The starting design was an antibody Fv set against a bacterial helix-turn-helix domain protein, with the heavy chain making most of the contacts.

Target sequence: MLETLLQQQTIKDFYEIEEFAALVGKAKFTVREWARLGRIQAQKRRSGRGAHAEWVISHAEYERFQREGLLPCPCASVKR

Starting design: VH: QVQLQESGPGLVKPSETLSLTCTVSGSSLTNDSVHWVRQPPGKGLEGLGVIWDNGKAAYNSALMSRVTISKDNSKSQVSLKMSSLTAADTAVYYCARREFTDDRMVWGQGTTVTVSS VL: DIQMTQSPSSLSASLGDRVTISCSASQGINNHLNWYQQKPDGTVKLLIYYASNLESGVPSRFSGSGSGTDYTLTISSLQPEDIATYYCQQLWIFLLTFGGGTKLEIK

Predicted starting complex, target first:
């Protein structure tokens, strides 16, 4: 996977949900849920004023995910 | 505030190896990418490569056989090494930092490198 | 690699003029485009990020627009301190690439 990205010169500093979903072979909704639940390390993109923030995933997290998969769901241990 | 400062030799000889250091202050290198960019005299800007938070690097394919980028998080430093220098490598060298959720980049002031006998 | 084509390469304008600089990418970059000002001392200053967002401390006479492959920097009323070279830069893929620059001078 990483070697293919290097050969295609598609490596980026960050990935949007749709890009990440395509790279890992999952539906966009699934990856968005992973981001919302903390199953991947994702952050909201810093946009201009009034813009809706979208999830973005760092290149380092993409590489971690490829090695290690999903993070444990923190919902079992989170108290709000 | 995040600040970057390049340092290294101003004059180097052909065939030698250039070593530059970018010191990052005012922030950790967590979630950051640090890029190296150069500008030959009277010419435009050319990206050399990047190093990500996890220590992995990627390079301009035209230069990748001669360029190595590395980081030392304990010193908040990113290094550029470029081997087999020629006069064509004379340029101002900049480091620039970006946090992955934000397109804003912070640039150093640049350091001039002259490759001459 | 994404090639950035910037025009014009040089521009001479009068104080108070509206100045427009164009930048075209060889593929879509989804608004991941910055505009920089480089003064003669070599200092690089961010003006516009993400195609249209004004960086803090930059005068409001600077604006950016565009989408897809085509982007524009506009100076609404040229001031003496705006003499500089301007560059566009894509941040879509890891390798930073820049337009060839636009050298702006006062007539």
């Amino acid at each position: 996977m990483l070697e293919t990205l290097l050969q295609q010169q598609t490596i980026k500093d960050f990935y949007e949900i749709e890009e990440f979903a395509a790279l890992v072979g999952k539906a966009k909704f699934t990856v968005r849920e992973w981001a919302r639940l903390g199953r991947i390390q994702a952050q909201k993109r810093r946009s201009g004023r009034g813009a809706h923030a979208e999830w973005v995933i760092s290149h380092a997290e993409y590489e971690r995910f490829q090695r290690e998969g999903l993070l444990p769901c923190p919902c079992a241990s989170v108290k709000r | 505030q995040v600040q970057l400062q390049e340092s290294g030799p101003g004059l180097v000889k052909p065939s030698e190896t250039l070593s530059l250091t970018c010191t990052v202050s005012g922030s950790s290198l967590t979630n950051d990418s640090v890029h190296w960019v150069r500008q030959p005299p009277g010419k435009g800007l050319e990206g050399l490569g990047v190093i990500w938070d996890n220590g992995k690097a990627a390079y301009n394919s035209a230069l990748m056989s001669r360029v190595t980028i590395s980081k030392d998080n304990s010193k908040s430093q990113v290094s550029l090494k470029m081997s087999s220098l020629t006069a064509a490598d004379t340029a101002v060298y900049y480091c620039a930092r970006r946090e992955f959720t934000d397109d804003r980049m912070v640039w150093g002031q640049g350091t001039t490198v002259t490759v001459s006998s | 690699d994404i090639q950035m084509t910037q025009s014009p390469s040089s521009l001479s304008a009068s104080l108070g003029d509206r100045v427009t600089i164009s930048c075209s990418a060889s593929q879509g970059i989804n608004n991941h485009l910055n505009w920089y000002q480089q003064k003669p001392d070599g200092t690089v200053k961010l003006l516009i990020y993400y195609a249209s967002n004004l960086e803090s401390g930059v005068p409001s006479r600077f604006s950016g627009s565009g989408s897809g492959t085509d982007y524009t920097l506009t100076i609404s009323s040229l001031q003496p301190e705006d003499i500089a070279t301007y560059y566009c830069q894509q941040l879509w893929i890891f390798l930073l690439t820049f337009g060839g620059g636009t050298k702006l001078e006062i007539k």

Antibody residues carry the prefix H: (heavy) or L: (light) and are numbered sequentially along each chain; unprefixed residues belong to the target. All structures and binding effects here were computed, not measured, and may be mistaken.

H:Ser33, H:His35, H:Trp52 and H:Arg98 converged on Asp13, in a target loop. H:Phe100 lay across neighbouring strands, while the light chain met Ile11, Lys12, Phe14, Glu19 and Arg45.

## Mutant 1

L:histidine 32 was changed to glutamate and L:tryptophan 92 to tyrosine. The histidine, in CDR-L1, had rested on Phe14, and the tryptophan, in CDR-L3, on Lys12 and Glu19. Predicted affinity was higher, and this pair became the baseline.

The pose shifted. L:Glu32 formed salt bridges with Lys12 and Arg49, while L:Tyr92 stayed against Lys12. Charge pairing plausibly outweighed the glutamate's proximity to Glu19, though neither change was tested alone.

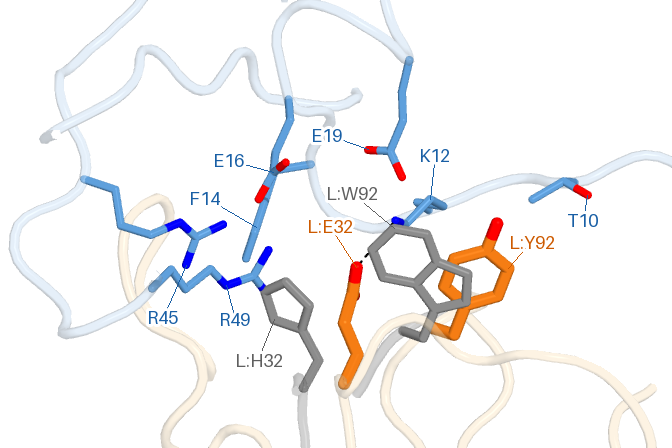
L:histidine 32 to glutamate and L:tryptophan 92 to tyrosine near Lys12, Phe14, Glu19 and Arg49, with old side chains gray, new ones orange and target residues blue. The close-ups each come from a single predicted structure, whose polar contacts are dashed; only those that persist from model to model count as bonds in the text.

## Mutant 2

L:leucine 96, a CDR-L3 residue without lasting target contact, became tyrosine. The change was predicted to be severely damaging.

The tyrosine hydrogen-bonded to Asp13 and its backbone, so the contacts alone did not explain the loss. The ring may have crowded an already well-surrounded aspartate.

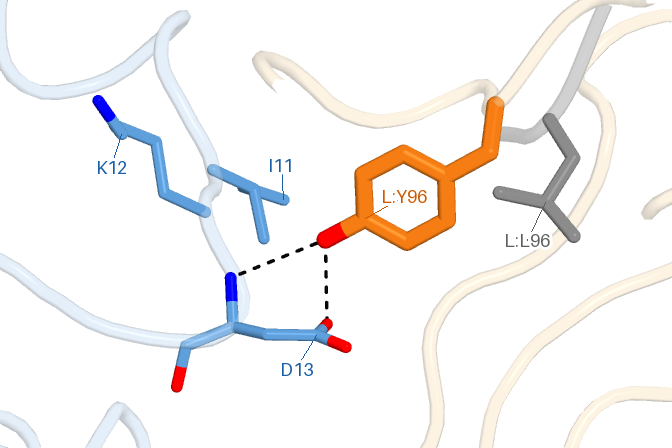
L:leucine 96 to tyrosine, beside Ile11, Lys12 and Asp13.

## Mutant 3

H:serine 33 to valine accompanied L:leucine 96 to tyrosine. The CDR-H1 serine had hydrogen-bonded to Asp13, whereas the leucine had no stable partner. Predicted affinity fell.

Valine touched Asp13 without a hydrogen bond, and the tyrosine bonded as before. The loss was milder than with tyrosine alone, perhaps because CDR-H3 gained bonds to Arg46 and Ser47.

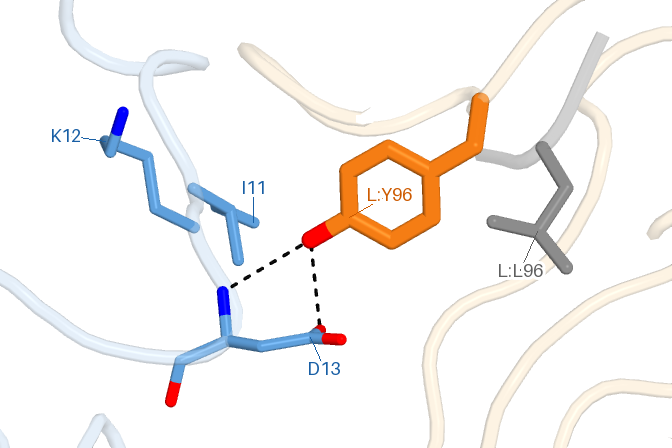
L:leucine 96 to tyrosine in mutant 3, with Ile11, Lys12 and Asp13.

## Mutant 4

H:aspartate 53, which grazed Ala60 from CDR-H2, became glutamate, again alongside L:leucine 96 to tyrosine. Predicted affinity was much lower.

The longer acid reached Ser58 with a hydrogen bond and leaned on Ala60, but evidently could not offset the tyrosine beside Asp13.

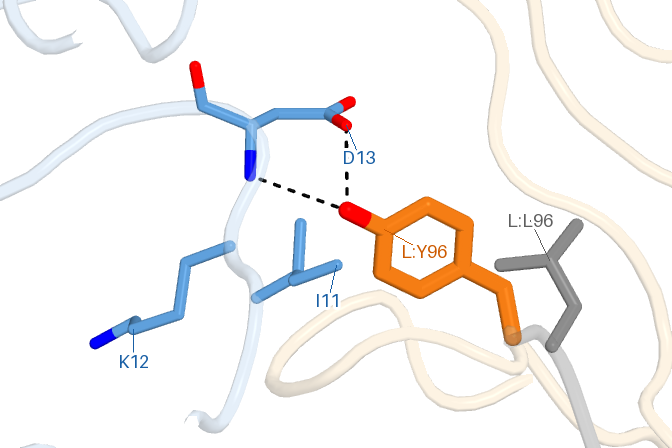
L:leucine 96 to tyrosine in mutant 4, near Ile11, Lys12 and Asp13.

## Mutant 5

H:serine 33 to valine was paired with H:glutamate 99 to glycine. The serine had bonded to Asp13, and the CDR-H3 glutamate had only brushed Phe14. The pair was predicted to be tolerated, leaving the baseline in place.

Valine traded the hydrogen bond for contact with Asp13 and Phe14, and glycine remained marginal. Either both changes were neutral or their effects cancelled.

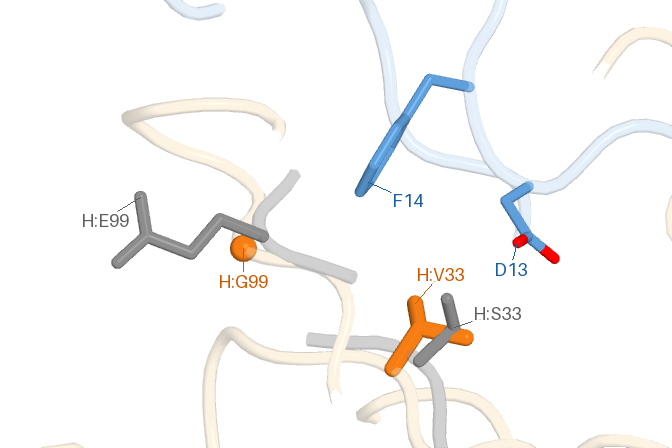
H:serine 33 to valine and H:glutamate 99 to glycine, with Asp13 and Phe14.

## Mutant 6

H:arginine 98 became lysine and L:tyrosine 50 became asparagine. The CDR-H3 arginine had paired with Asp13 and touched Phe14; the CDR-L2 tyrosine had lain against Arg49. Together they were predicted to be highly damaging.

Lysine kept the salt bridge but lost the packing, and asparagine bonded to Arg45 and the Ser47 backbone. The H:His35 bond to Asp13 and the L:Glu32 bridge to Lys12 disappeared. Preserving charge was apparently insufficient, although either change could have been responsible.

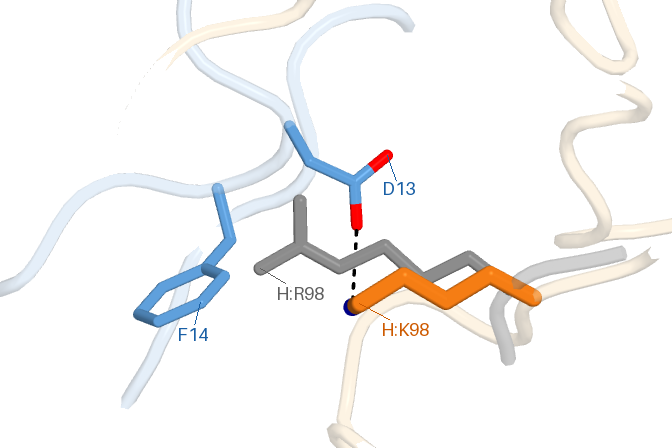
H:arginine 98 to lysine, next to Asp13 and Phe14.

## Mutant 7

L:leucine 95, in CDR-L3 and without a consistent target partner, was replaced by proline. Predicted affinity dropped.

Proline made no lasting contact either. Its constrained backbone may have reshaped the loop, whose L:Phe94 held Ile11.

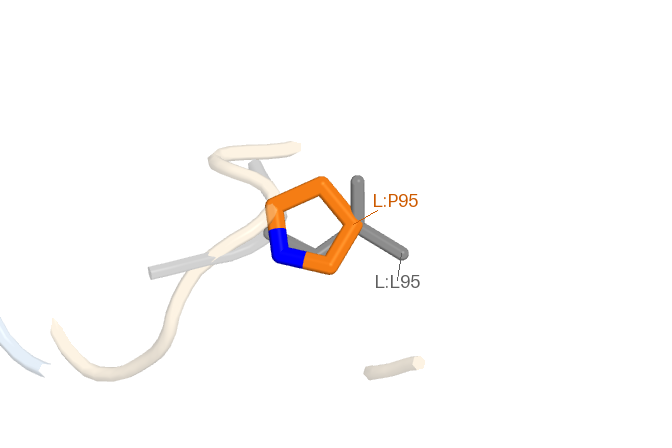
L:leucine 95 to proline, with no target residue close enough to draw.

## Mutant 8

H:asparagine 31 became aspartate and H:phenylalanine 100 became tryptophan. The CDR-H1 asparagine had skimmed Gln43, while the CDR-H3 phenylalanine had covered Phe14, Gln43, Val56, Ile57 and Ser58. Predicted affinity fell steeply.

Tryptophan reached Ala42 but left Val56 and Ile57, and H:Asp103 lost its bridge to Arg45. The larger ring probably fitted poorly, though the aspartate, which made little contact, may have contributed.

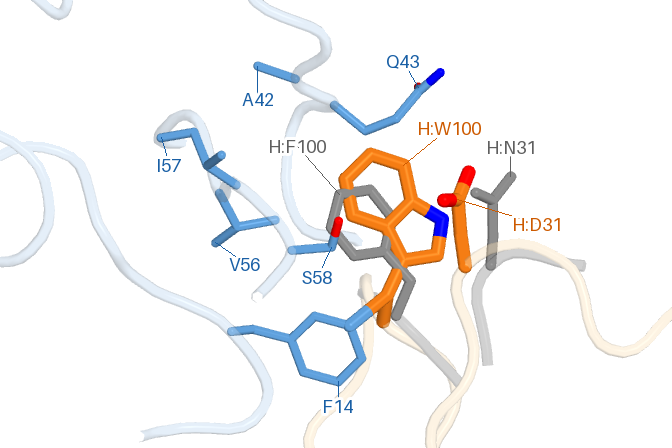
H:phenylalanine 100 to tryptophan and H:asparagine 31 to aspartate, with Phe14, Gln43, Val56, Ile57 and Ser58.

## Mutant 9

L:tyrosine 50, which lay against Arg49, was changed to histidine. This was predicted to be damaging.

Histidine only grazed Arg45 and Ser47, and the bridge between H:Asp103 and Arg49 vanished. Tyrosine's larger aromatic face probably supported the arginine better.

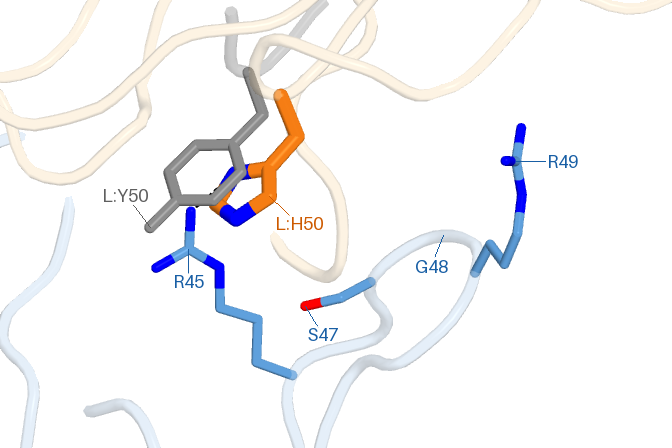
L:tyrosine 50 to histidine, near Arg45, Ser47, Gly48 and Arg49.

## Mutant 10

H:arginine 98 to tyrosine was combined with H:phenylalanine 100 to tryptophan, altering both a partner of Asp13 and the ring spanning Phe14 and Val56. Predicted affinity was far lower.

No reliable binding arrangement emerged, so new contacts could not be assigned. Removing a positive charge while adding bulk may have disrupted both sites.

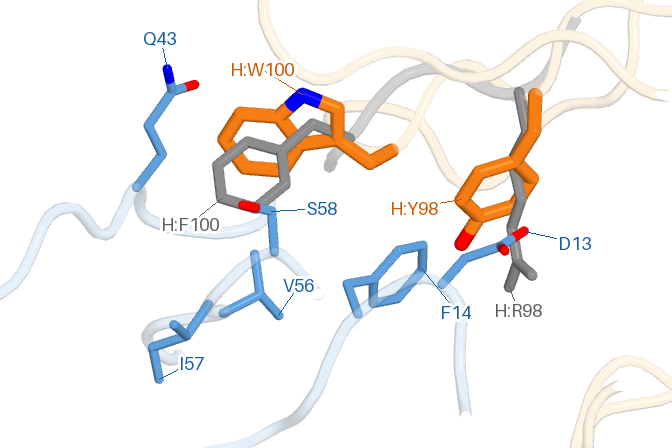
H:arginine 98 to tyrosine and H:phenylalanine 100 to tryptophan, laid onto the baseline pose near Asp13, Phe14 and Val56.

## Mutant 11

H:aspartate 102, in glancing contact with Phe14 and Arg45 from CDR-H3, became tyrosine. Predicted affinity was essentially unchanged, and the baseline stood.

Tyrosine hardly engaged Arg45, and contacts elsewhere were both gained and lost. The position seemed peripheral enough to accept a ring.

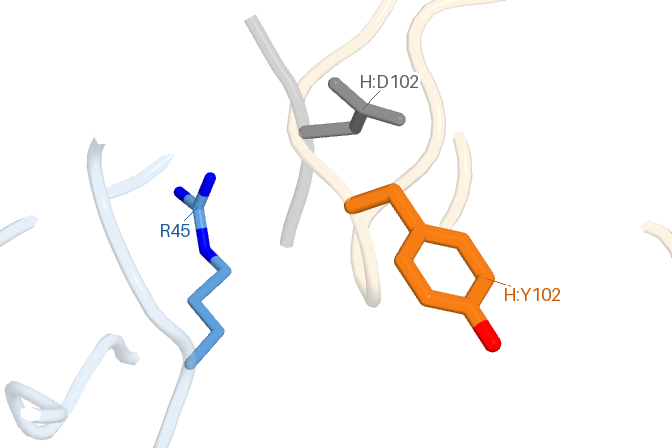
H:aspartate 102 to tyrosine, beside Arg45.

## Mutant 12

H:histidine 35 became asparagine and H:phenylalanine 100 became tyrosine. The CDR-H1 histidine had hydrogen-bonded to Asp13, and the phenylalanine had spanned the strand patch. The combination was predicted to be strongly damaging.

Tyrosine retained the same neighbours, but the shorter asparagine lost Asp13. That missing bond was a likely cause, although a cost from the added hydroxyl could not be excluded.

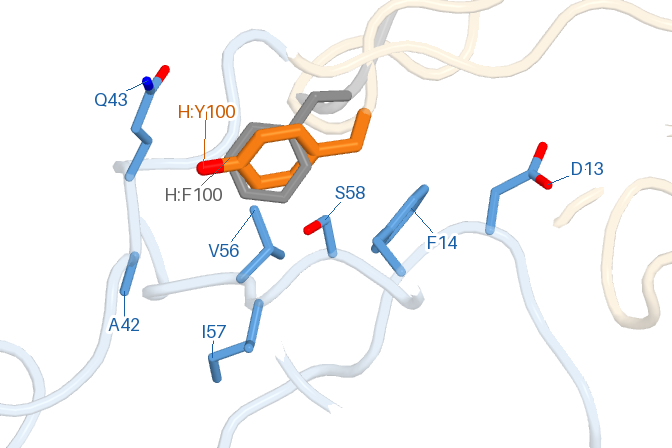
H:phenylalanine 100 to tyrosine, among Phe14, Gln43, Val56, Ile57 and Ser58.

## Mutant 13

H:serine 33, bonded to Asp13, became glutamate, and H:valine 50, at the fringe of the same aspartate in CDR-H2, became phenylalanine. Predicted affinity declined sharply.

The complex could not be modelled with confidence. Charge repulsion, crowding or both probably spoiled the Asp13 site.

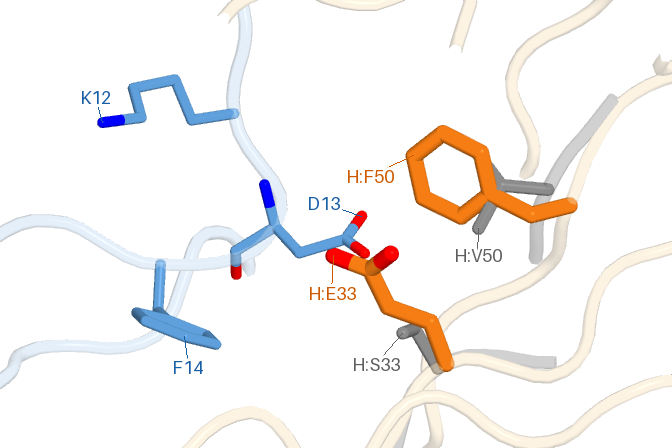
H:serine 33 to glutamate and H:valine 50 to phenylalanine, laid onto the baseline pose near Lys12, Asp13 and Phe14.

## Mutant 14

H:glutamate 99, which brushed Phe14, was changed to glycine on its own. This was predicted to be advantageous and was carried into the baseline.

Glycine itself scarcely met the target, but H:Asn31 gained a hydrogen bond to Ser58 and H:Asp103 settled against Arg45. Removing the side chain may have let the loops seat better. The result also suggested that valine had cancelled this benefit in mutant 5.

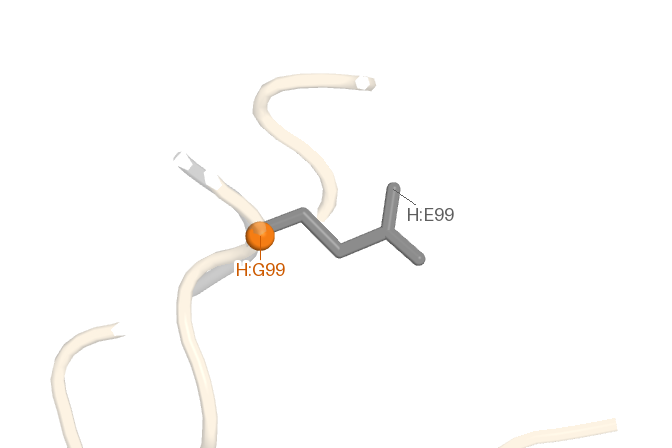
H:glutamate 99 to glycine, with no target residue near enough to show.

## Mutant 15

H:aspartate 103 became phenylalanine and L:isoleucine 93 became valine. The CDR-H3 aspartate had formed a salt bridge with Arg45, and the CDR-L3 isoleucine had lightly touched Thr10 and Ile11. Predicted affinity was far below the new baseline's.

Phenylalanine lay against Arg45 and Ser47 without the bridge, valine stayed marginal, and H:Asn31 lost Ser58. The ring may have displaced the heavy-chain loops, but its effect was not isolated.

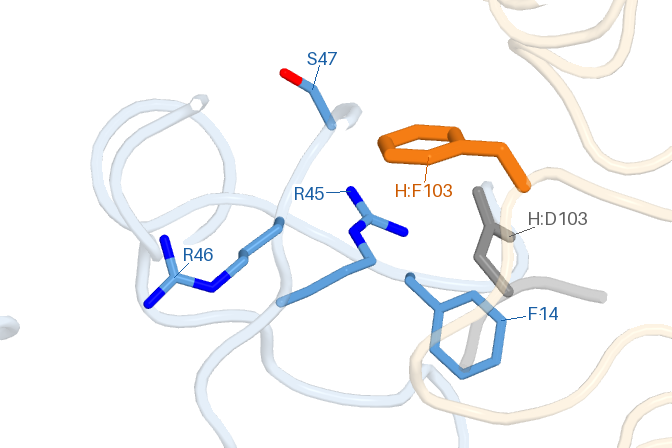
H:aspartate 103 to phenylalanine, with Phe14, Arg45, Arg46 and Ser47.

## Mutant 16

H:aspartate 103, the partner of Arg45, was changed to glycine. The change was predicted to be tolerated, without displacing the baseline.

Glycine gave up the bridge, while H:Asn31 gained a hydrogen bond to Gln41. The bridge thus seemed dispensable, pointing to bulk or the light-chain change as the trouble in mutant 15.

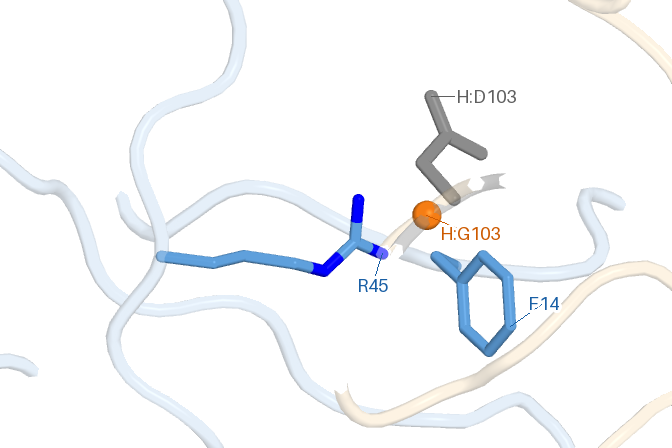
H:aspartate 103 to glycine, near Phe14 and Arg45.

## The final design

The best design was mutant 14, carrying L:histidine 32 to glutamate, L:tryptophan 92 to tyrosine and H:glutamate 99 to glycine. Its interface was confidently modelled, and its predicted affinity was far higher than at the start.

Final sequence: VH: QVQLQESGPGLVKPSETLSLTCTVSGSSLTNDSVHWVRQPPGKGLEGLGVIWDNGKAAYNSALMSRVTISKDNSKSQVSLKMSSLTAADTAVYYCARRGFTDDRMVWGQGTTVTVSS VL: DIQMTQSPSSLSASLGDRVTISCSASQGINNELNWYQQKPDGTVKLLIYYASNLESGVPSRFSGSGSGTDYTLTISSLQPEDIATYYCQQLYIFLLTFGGGTKLEIK

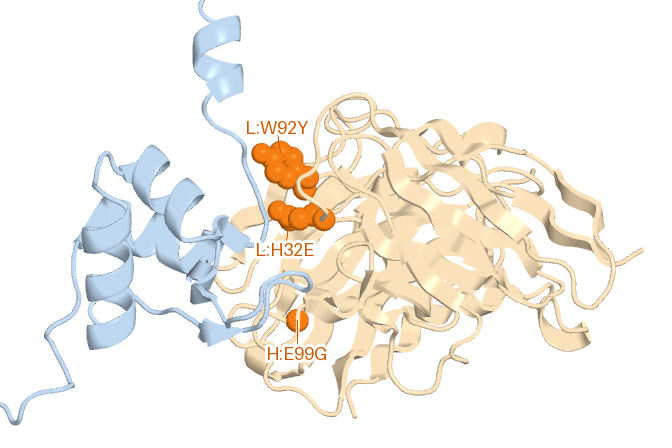
The whole final complex, with the target pale blue, the binder pale orange and side chains differing from the start as orange spheres.

The predictions favored surrounding Asp13 with hydrogen-bond donors and a positive charge: H:Ser33, H:His35, H:Trp52 and H:Arg98. They favored phenylalanine at H:100 over Phe14 and Val56, although alternatives there were tested only in pairs. In the light chain, they favored L:Glu32 with L:Tyr92 at Lys12, and L:Tyr50 against Arg49. L:Phe94 on Ile11 and H:Asn54 on Glu63 completed the interface but were never varied.

Glycine was preferred at H:99, while H:102 accepted tyrosine and H:103 accepted glycine. The predictions argued against proline at L:95, smaller polar residues at L:50, and added bulk or negative charge around Asp13, where even a tyrosine at L:96 offering new hydrogen bonds lowered predicted affinity.